Client: How does a small helical binder grip a surface that mixes greasy side chains, exposed loop backbone and charges of both signs? The target is the BQ2448_5775 protein from Microbotryum intermedium.

Target sequence: MTGVAAIILFTLEFLHSWWKALRKIRRVHSDAEDTSHLLSLGSLHPGVQLSSATHSQLNNRSASCVMCLSEAPESLPHLAVGCPFARRLWAALSPSPHPIFADFVCPLVSRSERRLVELRVLFFHSIWKVSRRRRFSSQLLEPITDTEFGELRDSIEGCKGRLVSL

Starting minibinder: PEEELRRLMNRRAEVGDQFSELLEKYGKAVMKNPRGQRLFSEMKQLKMRIAQVMDDNDISMEEYYAMV

Co-folded model of the target and the binder:
Amino acid sequence: MTGVAAIILFTLEFLHSWWKALRKIRRVHSDAEDTSHLLSLGSLHPGVQLSSATHSQLNNRSASCVMCLSEAPESLPHLAVGCPFARRLWAALSPSPHPIFADFVCPLVSRSERRLVELRVLFFHSIWKVSRRRRFSSQLLEPITDTEFGELRDSIEGCKGRLVSL
Amino acid sequence: PEEELRRLMNRRAEVGDQFSELLEKYGKAVMKNPRGQRLFSEMKQLKMRIAQVMDDNDISMEEYYAMV
Repeated sequence: MTGVAAIILFTLEFLHSWWKALRKIRRVHSDAEDTSHLLSLGSLHPGVQLSSATHSQLNNRSASCVMCLSEAPESLPHLAVGCPFARRLWAALSPSPHPIFADFVCPLVSRSERRLVELRVLFFHSIWKVSRRRRFSSQLLEPITDTEFGELRDSIEGCKGRLVSL
Repeated sequence: PEEELRRLMNRRAEVGDQFSELLEKYGKAVMKNPRGQRLFSEMKQLKMRIAQVMDDNDISMEEYYAMV
């Protein structure tokens, strides 16, 4: 049996557990917190959703991923988990295995996982932000260069360092 | 306890993948879909059961990720 009240209670409890980690992120990077809220609410619109719309931008018309430039559809699971760029970036940030999709939408509740949750939030936000910049660009896309990759990695490491000092 | 934890981990990954499929189909309406509701509830139950098994057996997050 599921009712509206039961669904709301489950949603609020999940949001409460997750929001503790996100509120710490908010002090360092409020945009990363907003991206995580939108991901949890299903309100992010990756390329597979945008490509069917009336948008006229060159990159906005393709369902394909703008980060790895493969033929893979740009879906949220692809951007977070399956994308070769995402996998390269995570490997450069953490010795931990790449997160599964459940880790992004319903992370384990554990004090010992808090740093990993924070890293996952910064990681996904960074990918999302770059993907939007590339998708709404009027220029033909080139592969992300090693210099651009390094700058992104260093930016995330900088935010991570500020979170550790809190 | 290692075998039980692996079963829970595998199920959590499977449920997460199924939920992502529905999320792509329904967007924010996924929580109005009965299957979406059940999958999300199961993900929540699995994370709590995993946490309980780890706590009961003094399994660290490091040990957990070594099992992945």

Consultant: It has to cover the nonpolar patches while finding partners for any polar groups it buries. The structures and binding changes here all come from computed predictions, not measurements.

Client: What happens with Leu23Lys, Lys28Glu, Phe40Tyr and Met61Leu in the binder?

Consultant: The design is predicted to bind worse. Neither it nor the starting binder is placed reliably on the target, so contacts cannot say why.

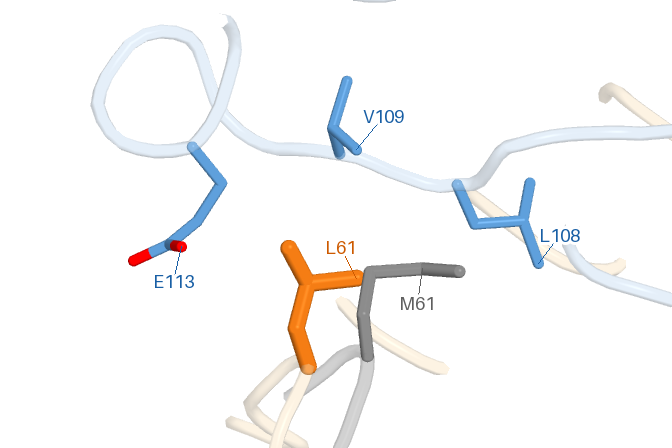
Met61Leu is shown with target Leu108, Val109 and Glu113, with the old side chain gray, the new one orange and target residues blue. Dashes in these pictures mark polar contacts in a single prediction; the description keeps to bonds found in a majority of the models.

Client: And Lys47Thr with Met61Ile?

Consultant: This pair, in helices 2 and 3, is computed to be unfavorable, again without a dependable structure to interpret.

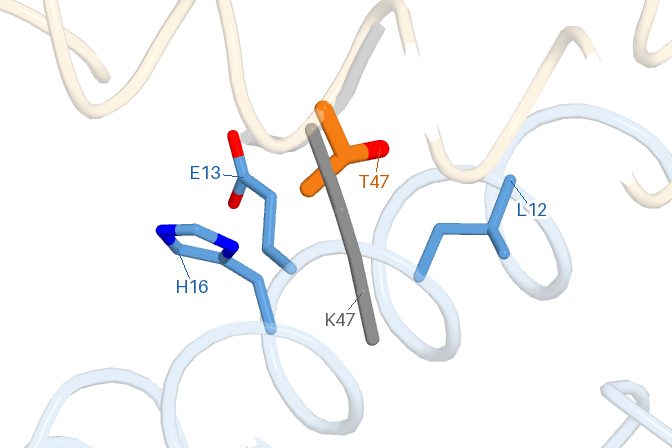
Lys47Thr is shown with target Leu12, Glu13 and His16.

Client: What about Glu24Asp, Ser41Met, Lys47Glu and Met61Leu?

Consultant: A weaker binder is expected. Its placement is also uncertain, and the starting sequence remains the baseline.

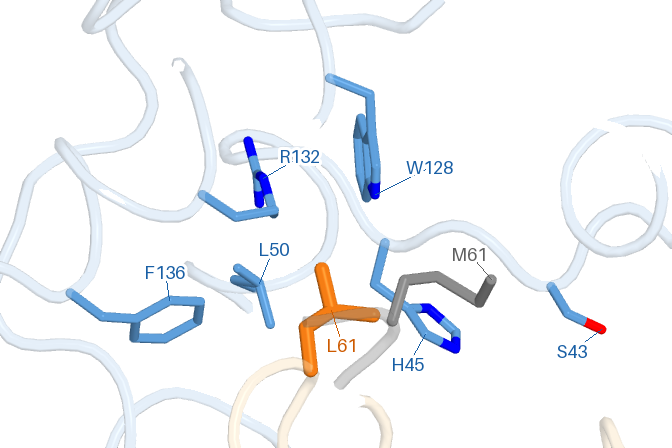
Met61Leu is shown with target residues including Trp128, Arg132 and Phe136.

Client: And Met9His with Glu24Asp?

Consultant: This design is predicted to bind far better and becomes the baseline. A defined interface appears, involving both of these helix 1 residues. His9 rests against target Ile100, while Asp24 hydrogen-bonds to the backbone of target Leu76 and, through its own backbone, to target Gln49. The shorter acid may fit this spot better, but it also appears in the previous design, and neither substitution can take sole credit.

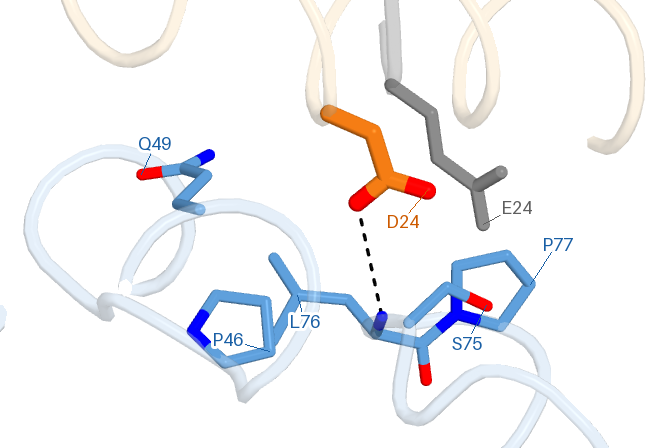
Glu24Asp is shown with target Gln49, Ser75 and Leu76.

Client: What do Arg12Lys and Ile50Gln do?

Consultant: They are predicted to be severely damaging. In helix 1, Arg12 lies against target Ile100, Ala102 and Leu108, forms a salt bridge with Asp103 and hydrogen-bonds to the Cys106 backbone. Lysine keeps only Ile100 and Asp103, suggesting that charge alone cannot replace arginine's broad, hydrogen-bonding tip. The binder shifts, and its positions 50, 61 and 64 all lose target Leu108. Its Lys47 gains a salt bridge to target Asp103 but approaches the like-charged Arg120.

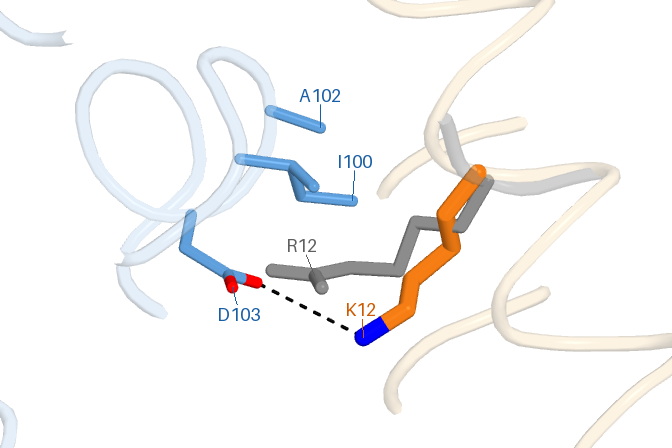
Arg12Lys is shown with target Ile100, Ala102 and Asp103.

Client: How about Gly27Leu and Tyr64Phe?

Consultant: The design is expected to be a much weaker binder, with no reliable placement. In the baseline, loop residue Gly27 grazes target Gly42, and Tyr64 in helix 3 leans on target Leu108. Leucine may crowd the loop, though the lost tyrosine hydroxyl could also matter.

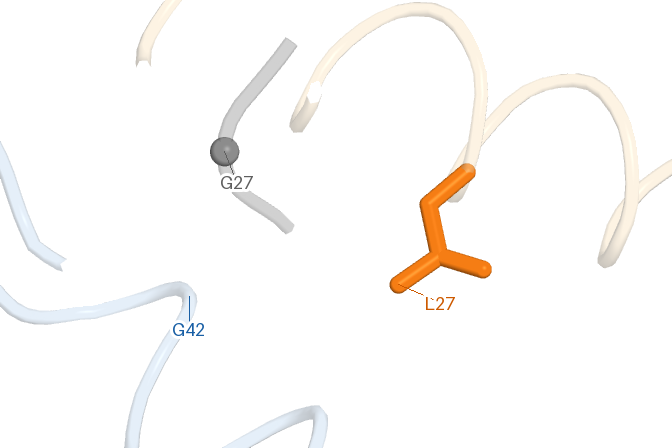
Gly27Leu is shown with target Gly42.

Client: And Arg12Trp, Met31Tyr, Lys47Ser and Asp55Glu?

Consultant: That combination is computed to be highly unfavorable, and its docking is uncertain. Tryptophan cannot supply Arg12's salt bridge. Serine is probably too short to replace Lys47, which lies along target Cys106 and Leu108 and hydrogen-bonds to the Pro107 backbone. Binder Met31 and Asp55 have no consistent contacts to lose.

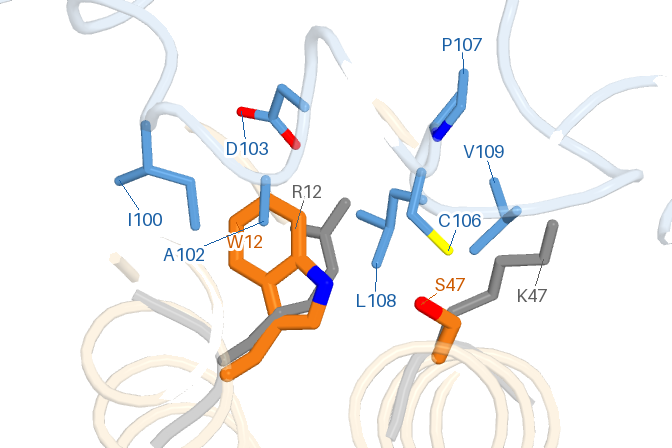
Arg12Trp and Lys47Ser are shown with target Asp103, Cys106, Pro107 and Leu108.

Client: What of Arg12Leu, Ala13Val, Leu23Val and Asp55Glu?

Consultant: This design is predicted to bind far worse and has no clear orientation. Leucine lacks Arg12's polar tip. Baseline Ala13 meets target Ile100, and Leu23 meets target Gly42, Leu76 and Phe101. Valine branches close to the backbone and suits helices less well, so it may disturb both patches.

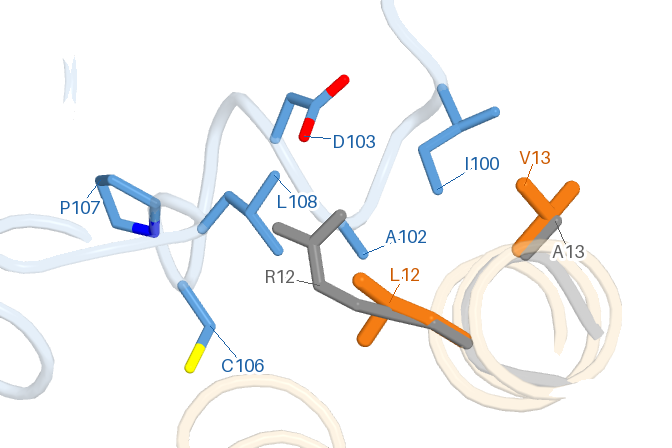
Arg12Leu and Ala13Val are shown with target Ile100, Ala102 and Asp103.

Client: And Phe19Leu, Ser20Tyr, Ala51Leu and Tyr65Leu?

Consultant: A much weaker binder is expected, with no trustworthy interface. Baseline Ser20 sits against target Pro77 and Phe101, where a tyrosine ring may not fit. The substitutions also alter Tyr65, which contacts target Leu116, and Phe19, which brushes target Val105.

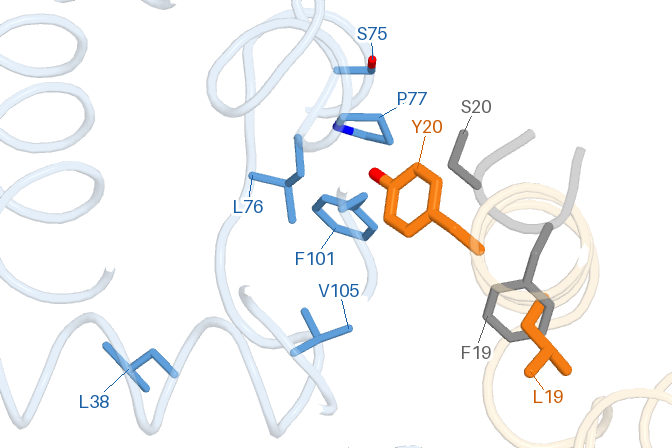
Ser20Tyr and Phe19Leu are shown with target Pro77, Phe101 and Val105.

Client: How do Asp24Tyr and Phe40Asn fare?

Consultant: They are computed to be unfavorable. Tyr24 rests on target Val48 but gives up the hydrogen bonds to Gln49 and Leu76, while Asn40 in helix 2 loses phenylalanine's contact with target Cys106. The new packing apparently does not repay those losses.

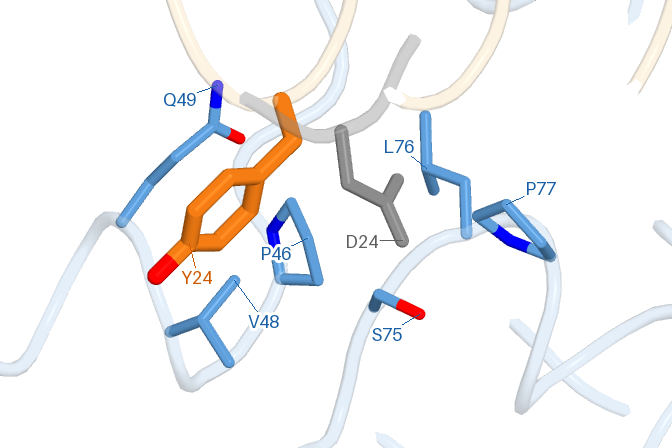
Asp24Tyr is shown with target Val48, Gln49 and Leu76.

Client: What about Arg12Lys, Phe19Ile, Ser20Asp and Lys28Glu?

Consultant: Together they are predicted to be very damaging, leaving the placement unresolved. Besides removing Arg12, they put an acid where the baseline meets target Pro77 and Phe101, a nonpolar setting likely to disfavor charge. They also reverse the charge of binder Lys28, a loop residue beside target Ser43.

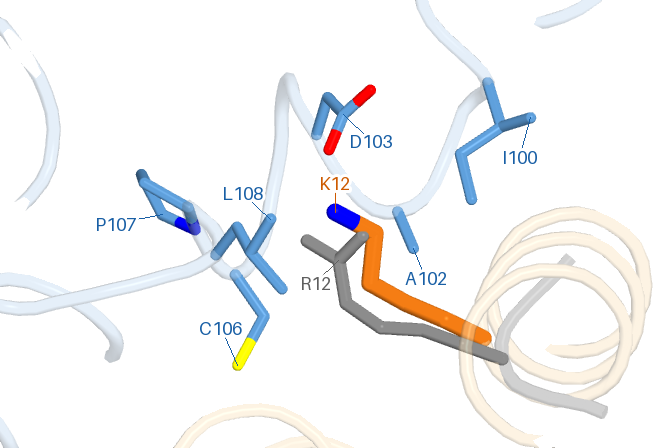
Arg12Lys is shown with target Ile100, Asp103 and Cys106.

Client: And Arg12Ala, Phe19Ser, Ile59Phe and Ser60Gln?

Consultant: This design is predicted to bind much worse, with no dependable docking. Binder loop positions 59 and 60 have no persistent target contact in the baseline, so losing the large Arg12 and Phe19 side chains is the likelier cause.

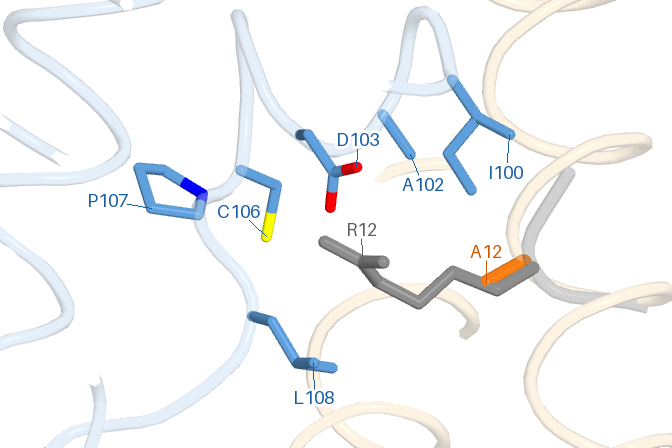
Arg12Ala is shown with target Ala102, Asp103 and Cys106.

Client: What do Ser20Gly and Phe40Lys do?

Consultant: They are predicted to be advantageous, and both enter the baseline. Gly20 only skims target Pro77 and Phe101, and binder Lys40 lightly touches target Ser40, Val105 and Cys106. Elsewhere, binder Met31 gains contact with target Leu41. Glycine may ease a tight fit, but these contacts do not clearly explain the gain.

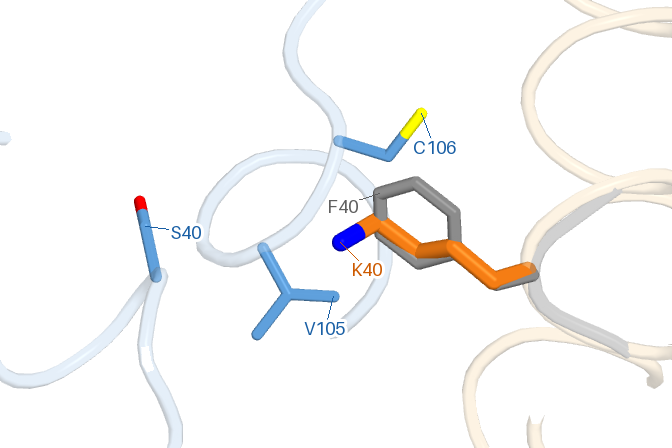
Phe40Lys is shown with target Ser40, Val105 and Cys106.

Client: How about Met43Val, Lys47Gln, Tyr64Arg and Tyr65Phe?

Consultant: The set is computed to be strongly unfavorable, and the interface becomes uncertain. In the baseline, Met43 covers target Ala102, Val105 and Cys106, while Lys47 and Tyr64 both meet target Leu108. Tyr65 hydrogen-bonds to target Asp103, which a phenylalanine ring cannot do. Disturbing any of these could contribute.

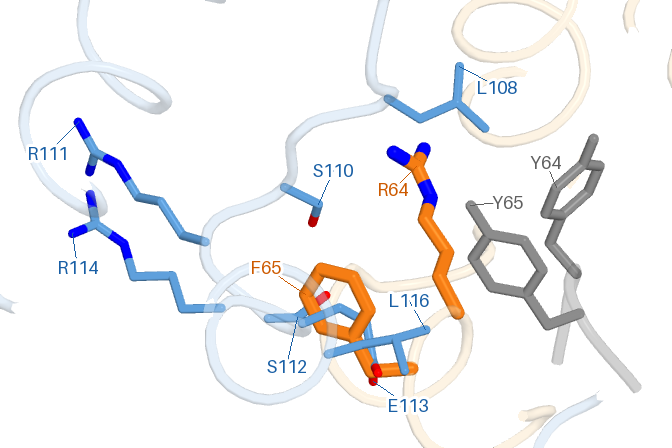
Tyr65Phe and Tyr64Arg are shown with target Leu108, Glu113 and Leu116.

Client: And Arg12Leu, Gly16Ala, Met48Phe and Tyr65Lys?

Consultant: This is expected to be a far weaker binder, without a settled position. Losing Arg12's polar bonds is again a plausible cause. Added bulk may also hurt at Gly16, close to target Phe101 and Ala102, or at Met48, against target Phe10 and Phe14.

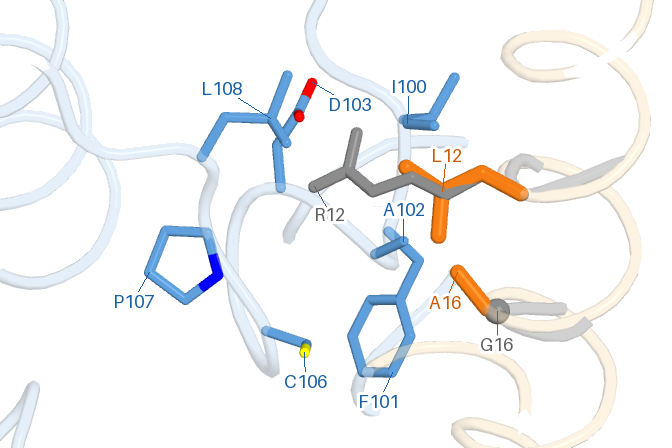
Arg12Leu and Gly16Ala are shown with target Phe101, Ala102 and Asp103.

Client: What about Lys40Phe, Lys44Gln, Met54Ala and Tyr65Arg?

Consultant: The design is predicted to bind better, and all four substitutions are kept. Arg65 retains contact with target Leu116 and replaces tyrosine's hydrogen bond with salt bridges to target Asp103 and Glu113, although the target's positive Arg120 is close. The restored Phe40 and the new Gln44 both press on target Cys106, while position 54 still has no stable contact. Binder Glu62 no longer sits near the like-charged target Glu113, but Met31 and Met61 lose target Leu41 and Val109, respectively. Better charge pairing is a reasonable explanation, though no substitution is isolated.

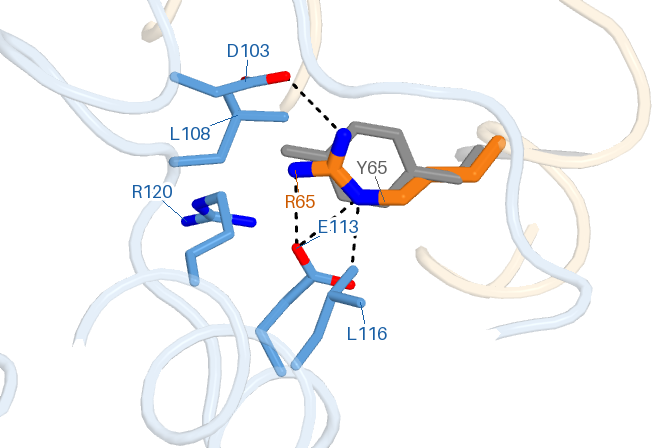
Tyr65Arg is shown with target Asp103, Glu113, Leu116 and Arg120.

Client: Which design is best overall?

Consultant: That one, which is predicted to bind far better than the start. It carries Met9His, Ser20Gly, Glu24Asp, Lys44Gln, Met54Ala and Tyr65Arg.

Final sequence: PEEELRRLHNRRAEVGDQFGELLDKYGKAVMKNPRGQRLFSEMQQLKMRIAQVADDNDISMEEYRAMV

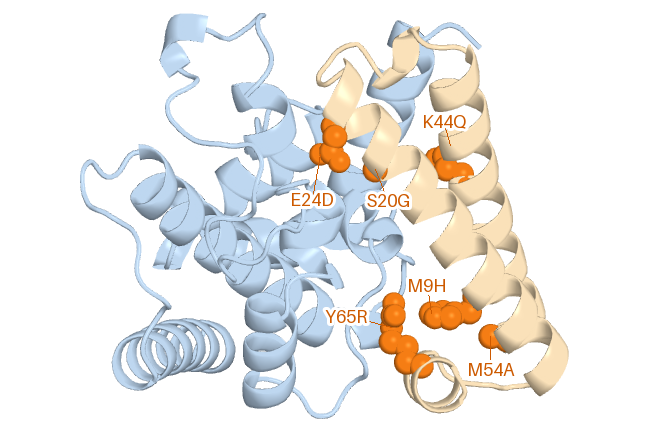
The whole final complex shows the target in pale blue and the binder in pale orange, with side chains that differ from the start as orange spheres.

Client: So what does this target want from a binder?

Consultant: The predictions favor arginines that both pack and pair with acids: Arg12 at target Asp103 and the Cys106 backbone, and Arg65 at target Asp103 and Glu113. Along helix 1, they favor His9 and Ala13 against target Ile100, nonpolar Phe19 and Leu23 against target Val105, Leu76 and Phe101, a very small residue at position 20, and a short acid at 24 for the target's Leu76 backbone. From the other helices, aromatic or long side chains (Phe40, Met43, Gln44, Lys47 and Tyr64) cover the target loop around Cys106 and Leu108, although lysine also serves at 40 alongside Gly20.

They disfavor replacing Arg12, even with lysine, shortening Lys47, adding bulk at binder positions 16, 20, 24 or 27, and putting an acid at 20. Because every design changes several residues at once, these preferences are inferred from combinations.